# Designing a minibinder for a clostridial DUF6935 protein

This site on a DUF6935 domain-containing protein from Clostridia poses a mixed chemical problem. Aromatic rings and small nonpolar residues lie among acidic and basic side chains, so a binder must cover the former while accommodating both kinds of charge.

Target sequence: MNTFQFQTLPKNVEELKAYPLSTPHASAALLILAFCRYVENKEDGLAMLDYLNGPANLSNMDKQFLRDRFIDKPYLPFSYFRGATPDNNYTPSQPYTIDVYDWVYTMEQGYTKVFLQSGGADSQRPVILRQKGNEHFVWEYAGIVSGIRIPKKDDPWA

Starting binder, 90 residues: MTLLEYAKSQYPSAQYLSMDEGLEQLTFKIPSDKIDEFKNSDLMKAIEEEFGVDEDGDATDDATSFGFFGKDPEDPNTRTYEVYRKRRKQ

Predicted structure:
């Protein structure tokens, strides 16, 4: 398990580039930061996601998928920070802290699967990273945006 | 017939994995041009029932399960499908 802490959240690619892509775990943590920006400012978030995808730019299919998955769900990426739960409407502890878990099984050469824990899910969610040289880029992120509980304030039975 | 056996009958790449942390995973590869057919298939209905997910991979009840379509590292004309649930207690 690798833990990453952030005092503030980056708002653009230039601020995001302050952090290395030297491990799959680091790149997975930065993906959460890019999603946090996406739900607040779609244009800035997409630029950060493009950077994290490396040589493969986001497709129109990717952009449609992100729009559909985040509609009415600005809380979703914040659910991956420590202390964020449905009961506190996904308010993270400070500093912003992300735990990235190892996966003991293997993927195709050059690919690594890691897991993230949402406070709104009973099971960890996978991210797949693809290595290029000494850097790791996001290959697959769809599991991150699947099956996260709504916050208490949005629950009609709360 | 187990869900794995059913999936293998249509997608020979199907694999089932019991993982640490109490997760079970079913994965297989689907030709990209067959995704819509798969989403409407009897196999997808069986997966939805067994795992408690909808066709988009969202849990139908309490976020204990999830699924998604991904990219096959080996073939750009193939998608991966992954679905996860919490292991049932014996």
């Amino acid at each position: 398990m690798n833990t990453f802490q952030f005092q503030t959240l980056p708002k653009n690619v230039e601020e995001l580039k302050a952090y290395p892509l030297s491990t799959p775990h680091a790149s997975a943590a930065l993906l959460i930061l890019a999603f946090c920006r996406y739900v607040e400012n779609k244009e800035d978030g997409l630029a950060m996601l493009d950077y994290l995808n490396g040589p493969a730019n986001l497709s129109n299919m990717d952009k449609q998928f992100l729009r559909d998955r985040f509609i009415d769900k600005p809380y979703l990426p914040f659910s991956y920070f420590r202390g964020a739960t449905p009961d506190n409407n996904y308010t993270p502890s400070q500093p912003y802290t992300i735990d990235v878990y190892d996966w003991v099984y293997t993927m195709e050469q050059g690919y690594t699967k890691v897991f993230l824990q949402s406070g709104g899910a009973d099971s960890q969610r996978p991210v797949i990273l693809r290595q290029k040289g000494n850097e790791h880029f996001v290959w697959e992120y769809a599991g991150i945006v699947s099956g996260i509980r709504i916050p208490k304030k949005d629950d009609p039975w709360a | 017939m187990t869900l794995l056996e059913y999936a293998k009958s249509q997608y020979p790449s199907a694999q089932y994995l019991s993982m640490d942390e109490g997760l079970e995973q079913l994965t297989f590869k689907i030709p990209s041009d067959k995704i819509d057919e798969f989403k409407n298939s009897d196999l997808m209905k069986a997966i939805e029932e067994e795992f408690g997910v909808d066709e988009d991979g969202d849990a139908t009840d309490d976020a204990t399960s999830f699924g998604f379509f991904g990219k096959d590292p080996e073939d750009p004309n193939t998608r991966t499908y992954e679905v996860y649930r919490k292991r049932r207690k014996q």

All structures and binding effects here are computed estimates that only experiments could confirm. Each round makes changes to the binder, starting from the best design so far, and is judged against that design.

## Round 1

Gly57Thr/Lys71Ala is predicted to destabilize the complex greatly. Binder Lys71 originally lies against target Trp139 and hydrogen-bonds with Trp139 and Glu140, while Gly57 has no lasting contact. Alanine lacks lysine's reach, and threonine may restrict the glycine's loop, but no reliable bound structure emerges to test either idea.

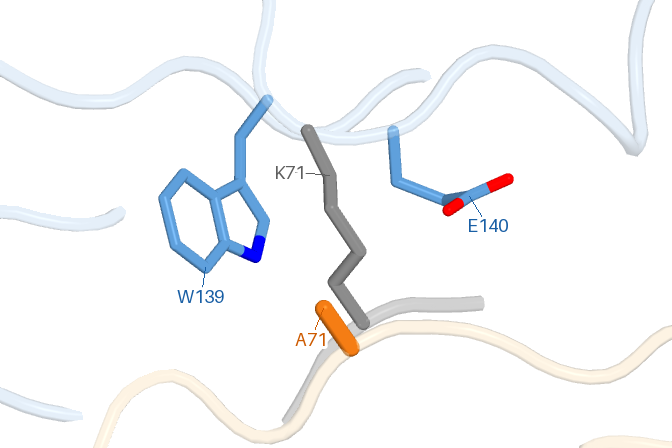
Lys71Ala beside target Trp139 and Glu140, with the old side chain gray, the new one orange and target residues blue. The close-ups each come from a single predicted structure, whose polar contacts are dashed; the text goes by what most predictions agree on, which may be fewer bonds.

## Round 2

Leu17Met/Gln25Asp/Glu82Val is also predicted to be strongly destabilizing. Beforehand, binder Leu17 rests on target Tyr105, Gln25 grazes target Lys113, and Glu82 forms a salt bridge with that lysine. Valine cannot keep the bridge, but the variant's placement is too uncertain to assign a cause.

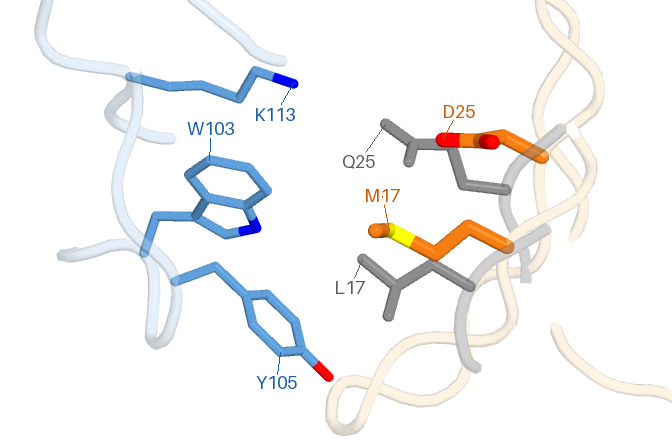
Leu17Met and Gln25Asp with target Trp103, Tyr105 and Lys113.

## Round 3

With Asp56Ser/Gly67Pro, the model predicts a less stable complex. Binder position 56 loses its backbone hydrogen bond to target Arg69, and position 67 its faint contact with target Ser146. Binder Lys71 also loses a backbone bond to target Trp139. Proline has no amide hydrogen and may distort the third strand, outweighing contacts gained elsewhere.

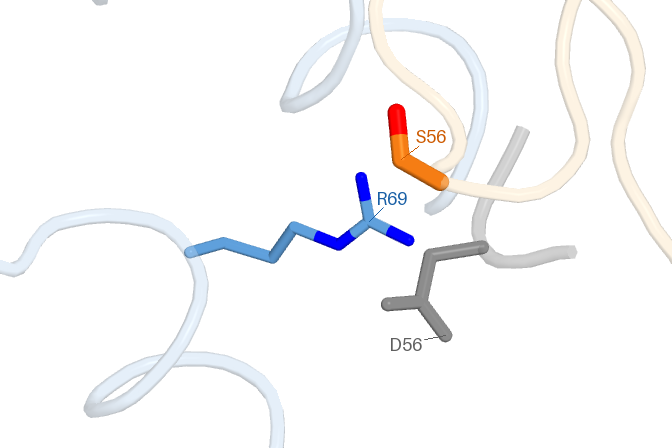
Asp56Ser near target Arg69.

## Round 4

Ile35Leu/Met44Tyr/Phe66Tyr is predicted to stabilize the complex and becomes the best design so far. On the binder's third strand, Tyr66 keeps phenylalanine's contacts with target Gln124, Arg125 and Pro126, extends to Gly143 and Ser146, and hydrogen-bonds to the Gln124 backbone. Adding a hydroxyl while keeping the ring plausibly suits this partly polar patch. The helix changes at 35 and 44 make no lasting target contact, but may contribute through the fold.

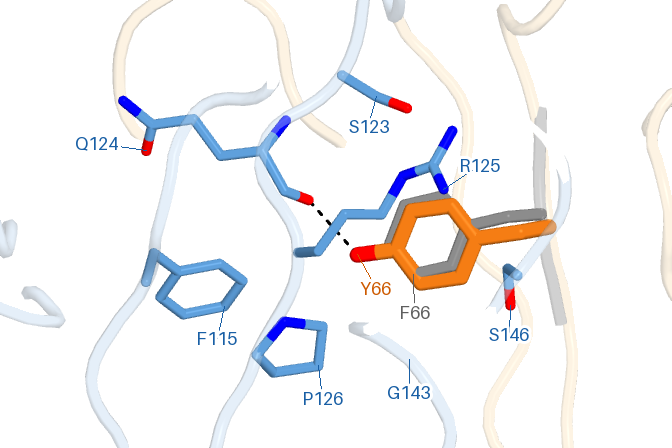
Phe66Tyr among target Gln124, Arg125, Pro126, Gly143 and Ser146.

## Round 5

A large destabilization is predicted for Asp20Lys/Asp56Glu/Tyr66Arg, with no dependable binding geometry. Previously, binder Asp20 skims target Val104 and the Asp56 backbone bonds to target Arg69. Arginine at 66 replaces a well-seated ring with a positive charge near target Arg125, a possible source of repulsion.

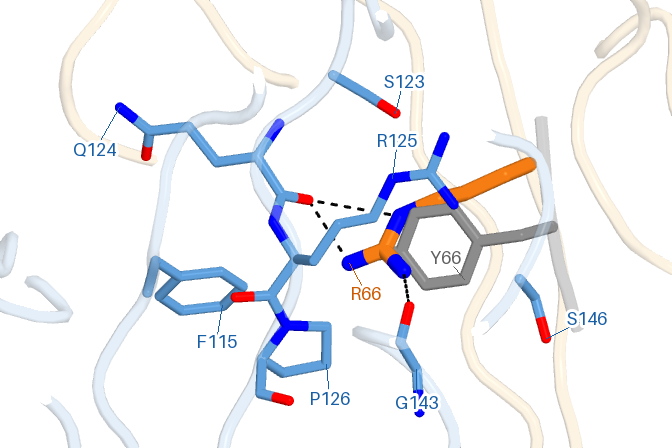
Tyr66Arg with target Gln124, Arg125 and Pro126.

## Round 6

Gln25Met/Phe68Val/Tyr84His is predicted to leave the complex far less stable. Binder Phe68 covers target Pro126, Glu140, Ala142 and Gly143, whereas valine only brushes Glu140 and Ala142. His84 keeps target Phe115 but loses tyrosine's Pro126 contact and Lys113 hydrogen bond. The smaller side chains probably leave this surface underfilled, despite Met25 settling against target Trp103.

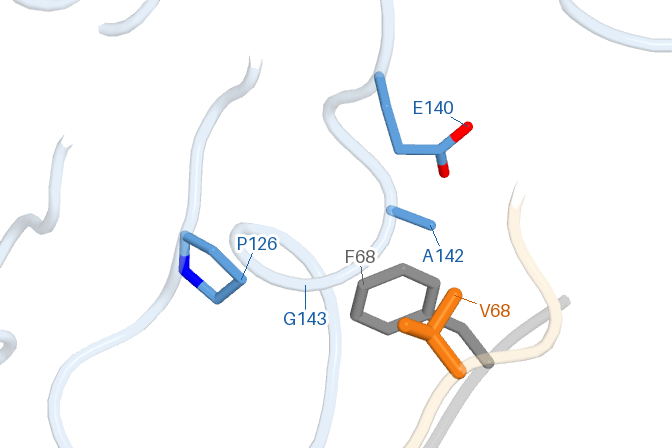
Phe68Val facing target Pro126, Glu140, Ala142 and Gly143.

## Round 7

Asp20Lys/Ala63Pro/Lys86Gly brings a steep predicted loss of stability. Binder Pro63 touches target Asp122 but gives up alanine's backbone hydrogen bond to it, along with contacts to Ala121 and Ile148. Gly86 loses lysine's contact and hydrogen bond with Asp122, so a weaker hold on this target loop is a likely cause. Position 20 still just grazes target Val104.

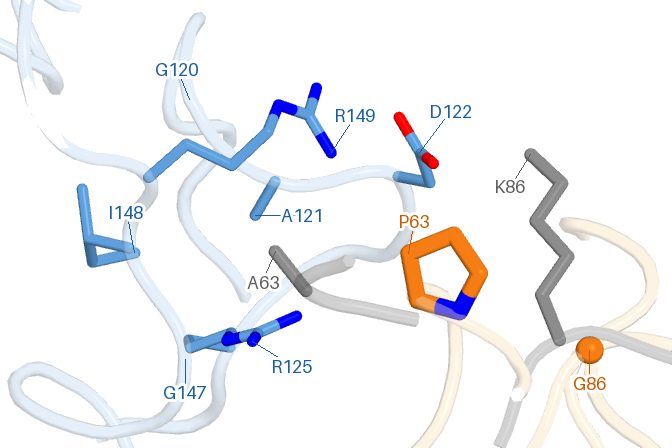
Ala63Pro and Lys86Gly around target Ala121, Asp122 and Ile148.

## Round 8

Met19Thr/Gln25Asp/Tyr66Gln is predicted to destabilize the complex severely, and no credible arrangement is found. Before the changes, binder Met19 lies against target Trp103 and Tyr105, and Gln25 is at the fringe of the interface. Glutamine at 66 can hydrogen-bond but lacks tyrosine's broad face, which may matter beside target Pro126.

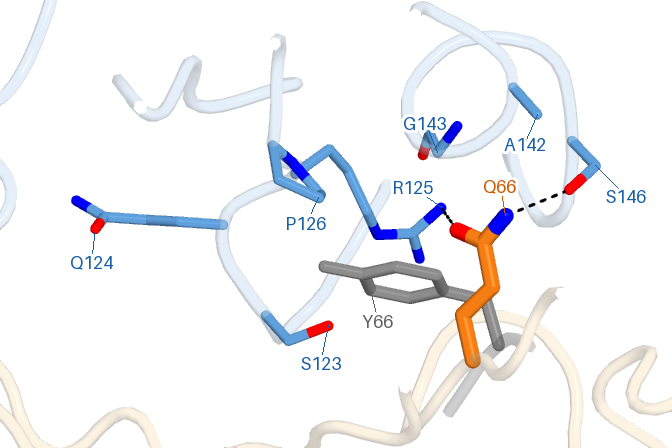
Tyr66Gln with target Gln124, Arg125, Pro126 and Gly143.

## Round 9

The prediction for Met19Asp/Gly67Ala/Phe68Tyr is a more stable complex, and all three changes are carried forward. Binder Tyr68 keeps phenylalanine's contacts with target Pro126, Glu140, Ala142 and Gly143, and neighboring Tyr66 now reaches target Ser123. Asp19 gives up methionine's contacts with the target's aromatic rings. Ala67 makes no lasting contact but may steady the strand; the contacts alone do not explain the gain.

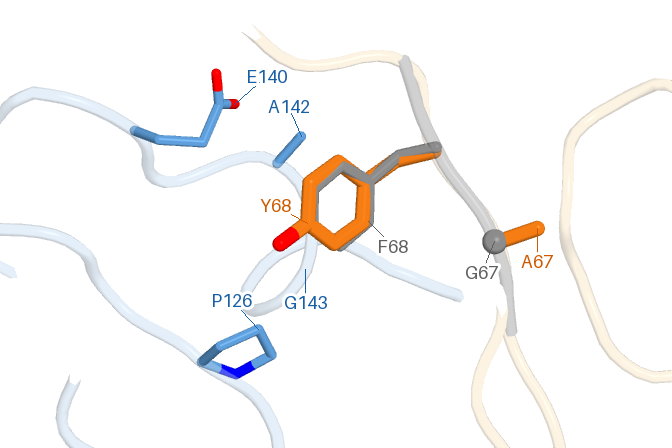
Phe68Tyr and Gly67Ala near target Pro126, Glu140, Ala142 and Gly143.

## Round 10

Asp62Glu/Tyr66His/Tyr68Ala is predicted to destabilize the complex. The longer binder Glu62 loses aspartate's salt bridge to target Arg149. His66 hydrogen-bonds to target Ser123 and Arg125 but covers less surface, and Ala68 retains only a faint contact with target Ala142. The new polar bonds apparently cannot offset these losses.

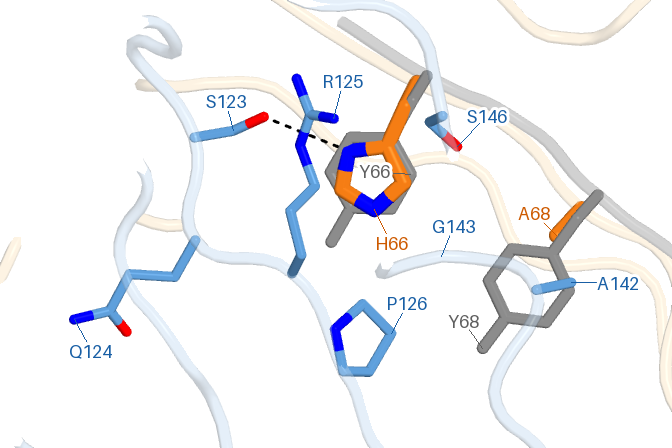
Tyr66His and Tyr68Ala with target Ser123, Arg125, Pro126 and Ala142.

## Round 11

Asp19Asn/Ala63Asn is predicted to stabilize the complex, giving a new best design so far. Neutral binder Asn19 rests against target Trp103, where aspartate only skimmed Val104. Asn63 loses alanine's backbone bond to target Asp122 and its contacts with Ala121 and Arg149. However, adjacent binder Thr64 gains hydrogen bonds to target Asp122 and Arg125 and contact with Ala121. Either the lost charge or the rearranged loop could account for the gain.

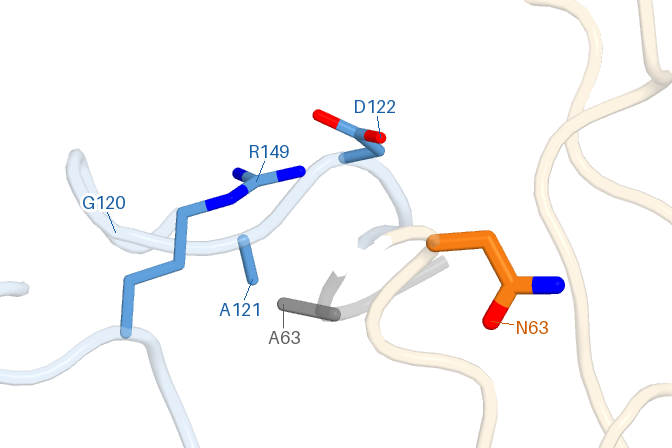
Ala63Asn beside target Ala121, Asp122 and Arg149.

## Round 12

For Leu17Ile/Thr64Asp, the predicted destabilization is large. Binder Ile17 keeps leucine's contacts with target Trp103 and Tyr105. Asp64 gains a salt bridge to target Arg125 and further hydrogen bonding to Ser123, but loses threonine's Arg149 contact and sits close to the like-charged Asp122. Repulsion and the cost of burying a carboxylate may outweigh those gains.

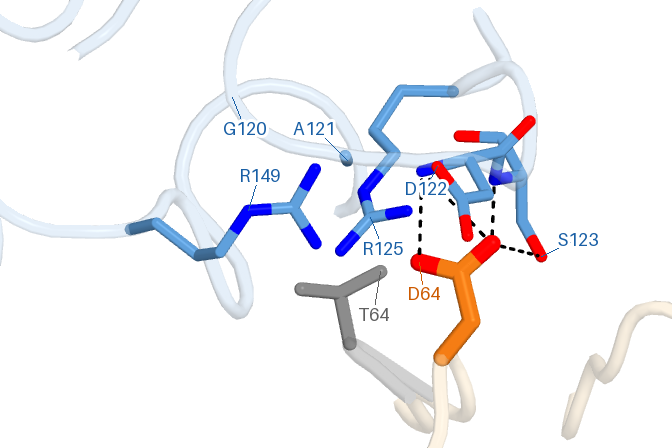
Thr64Asp among target Asp122, Ser123, Arg125 and Arg149.

## Round 13

Leu23Asn/Thr64Asp/Glu74Asp is likewise predicted to destabilize the complex sharply. Binder Asn23 loses leucine's contact with target Phe115, and Asp74 stays near the negative target Glu108 without resting against it. Asp64 again crowds target Asp122. Its recurrence makes it the leading suspect, although it is not tested alone.

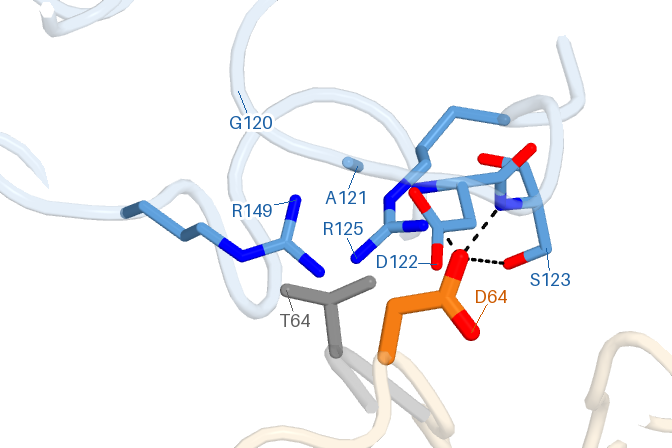
Thr64Asp with target Ala121, Asp122, Ser123 and Arg125.

## Round 14

Computed stability falls steeply with Glu21Val/Gln25Arg/Thr64Val, and the binder cannot be placed reliably. Binder Glu21 and Gln25 previously make only glancing contacts. Arginine at 25 could repel target Lys113, while valine at 64 mimics threonine's shape without its hydroxyl, perhaps sacrificing the hydrogen bond to the target's Asp122 backbone.

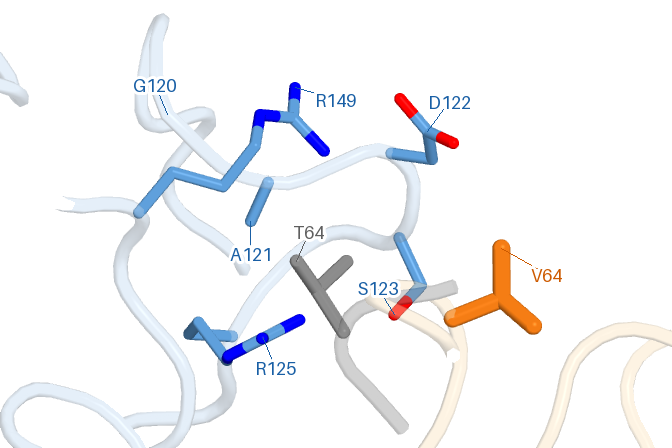
Thr64Val near target Ala121, Asp122 and Arg125.

## Round 15

Leu17Asn/Glu74Tyr is predicted to leave stability about unchanged and is not kept. Binder Asn17 touches target Trp103 and Tyr105 as leucine does, suggesting a tolerant position. Tyr74 removes a like-charge pairing with target Glu108 and hydrogen-bonds to the target's Gln109 backbone, without net benefit.

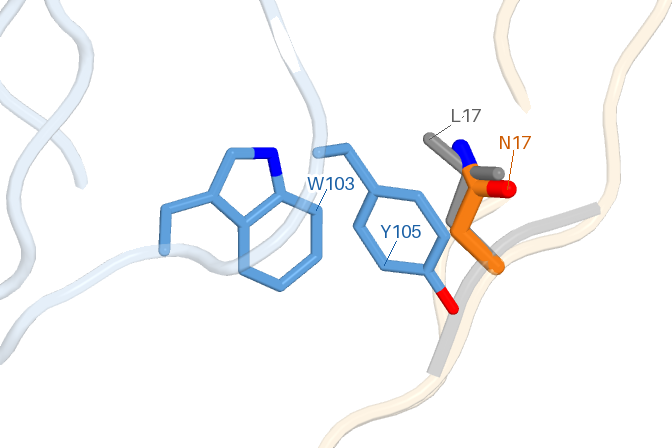
Leu17Asn against target Trp103 and Tyr105.

## Round 16

No clear shift in stability is predicted for Leu23Val/Asp58Glu/Glu82Ser, so it is set aside. Binder Val23 keeps target Phe115 and trades Ser123 for Trp103, while Glu58 preserves the salt bridge to target Arg69. Ser82 loses the bridge to target Lys113, but binder Gln25 now hydrogen-bonds to that lysine and may compensate.

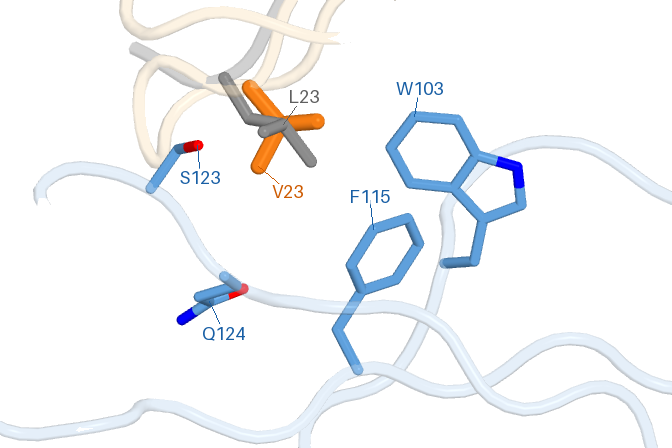
Leu23Val with target Trp103, Phe115 and Ser123.

## Round 17

Leu17Met/Leu23Asp is predicted to be roughly neutral and is not adopted. Binder Met17 maintains the contacts with target Trp103 and Tyr105. Asp23 leaves target Phe115 and only skirts Asp122, Ser123 and Gln124, suggesting that leucine's nonpolar contact here is dispensable.

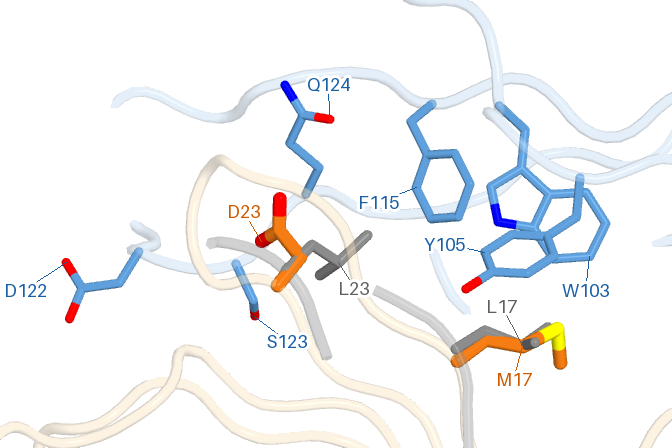
Leu23Asp and Leu17Met with target Trp103, Tyr105, Phe115 and Ser123.

## Round 18

Leu23Ile/Tyr68Arg is predicted to destabilize the complex heavily. Binder Arg68 forms a salt bridge with target Glu140, but abandons Pro126, Ala142 and Gly143 and approaches the positive Lys113. Binder Tyr66 also loses its hold on target Gln124. Ile23 leaves target Phe115, but that loss is tolerated in round 17, so replacing the ring at 68 is the likelier cause.

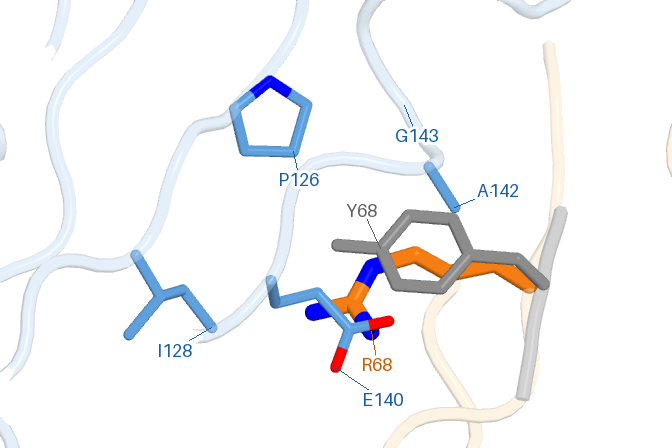
Tyr68Arg facing target Pro126, Glu140, Ala142 and Gly143.

## The resulting design and the target's preferences

The best design overall comes from round 11. It carries Met19Asn/Ile35Leu/Met44Tyr/Ala63Asn/Phe66Tyr/Gly67Ala/Phe68Tyr and is predicted to form a far more stable complex than the starting binder, with a confidently modelled interface.

Final sequence: MTLLEYAKSQYPSAQYLSNDEGLEQLTFKIPSDKLDEFKNSDLYKAIEEEFGVDEDGDATDDNTSYAYFGKDPEDPNTRTYEVYRKRRKQ

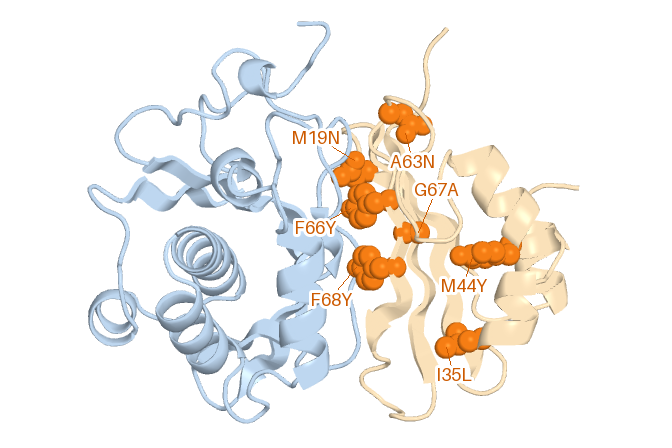
The whole final complex, with the target pale blue, the binder pale orange and side chains that differ from the start shown as orange spheres.

Because changes come in groups, preferences at single positions are inferences. The predictions favor large aromatic rings at binder positions 66 and 68, tyrosine in the best design, covering the target's Gln124 to Pro126 stretch and the helix at Ala142 and Gly143. They also favor a small, neutral hydroxyl side chain at binder position 64, with Thr64 hydrogen-bonding to the target loop around Asp122.

Around this core, the best design keeps binder Tyr84 against target Phe115 and Pro126, Lys71 along target Trp139, and Lys86 beside target Asp122. Acidic binder residues 58 and 62 pair with target Arg69 and Arg149. Binder positions 17 and 23 appear tolerant, and the salt bridge from Glu82 appears replaceable.

The predictions argue against smaller or positively charged replacements for the binder's rings at 66 and 68, aspartate or valine at 64, and proline at 63 or 67. In these models, a new salt bridge does not make up for displacing a neutral side chain that already fits.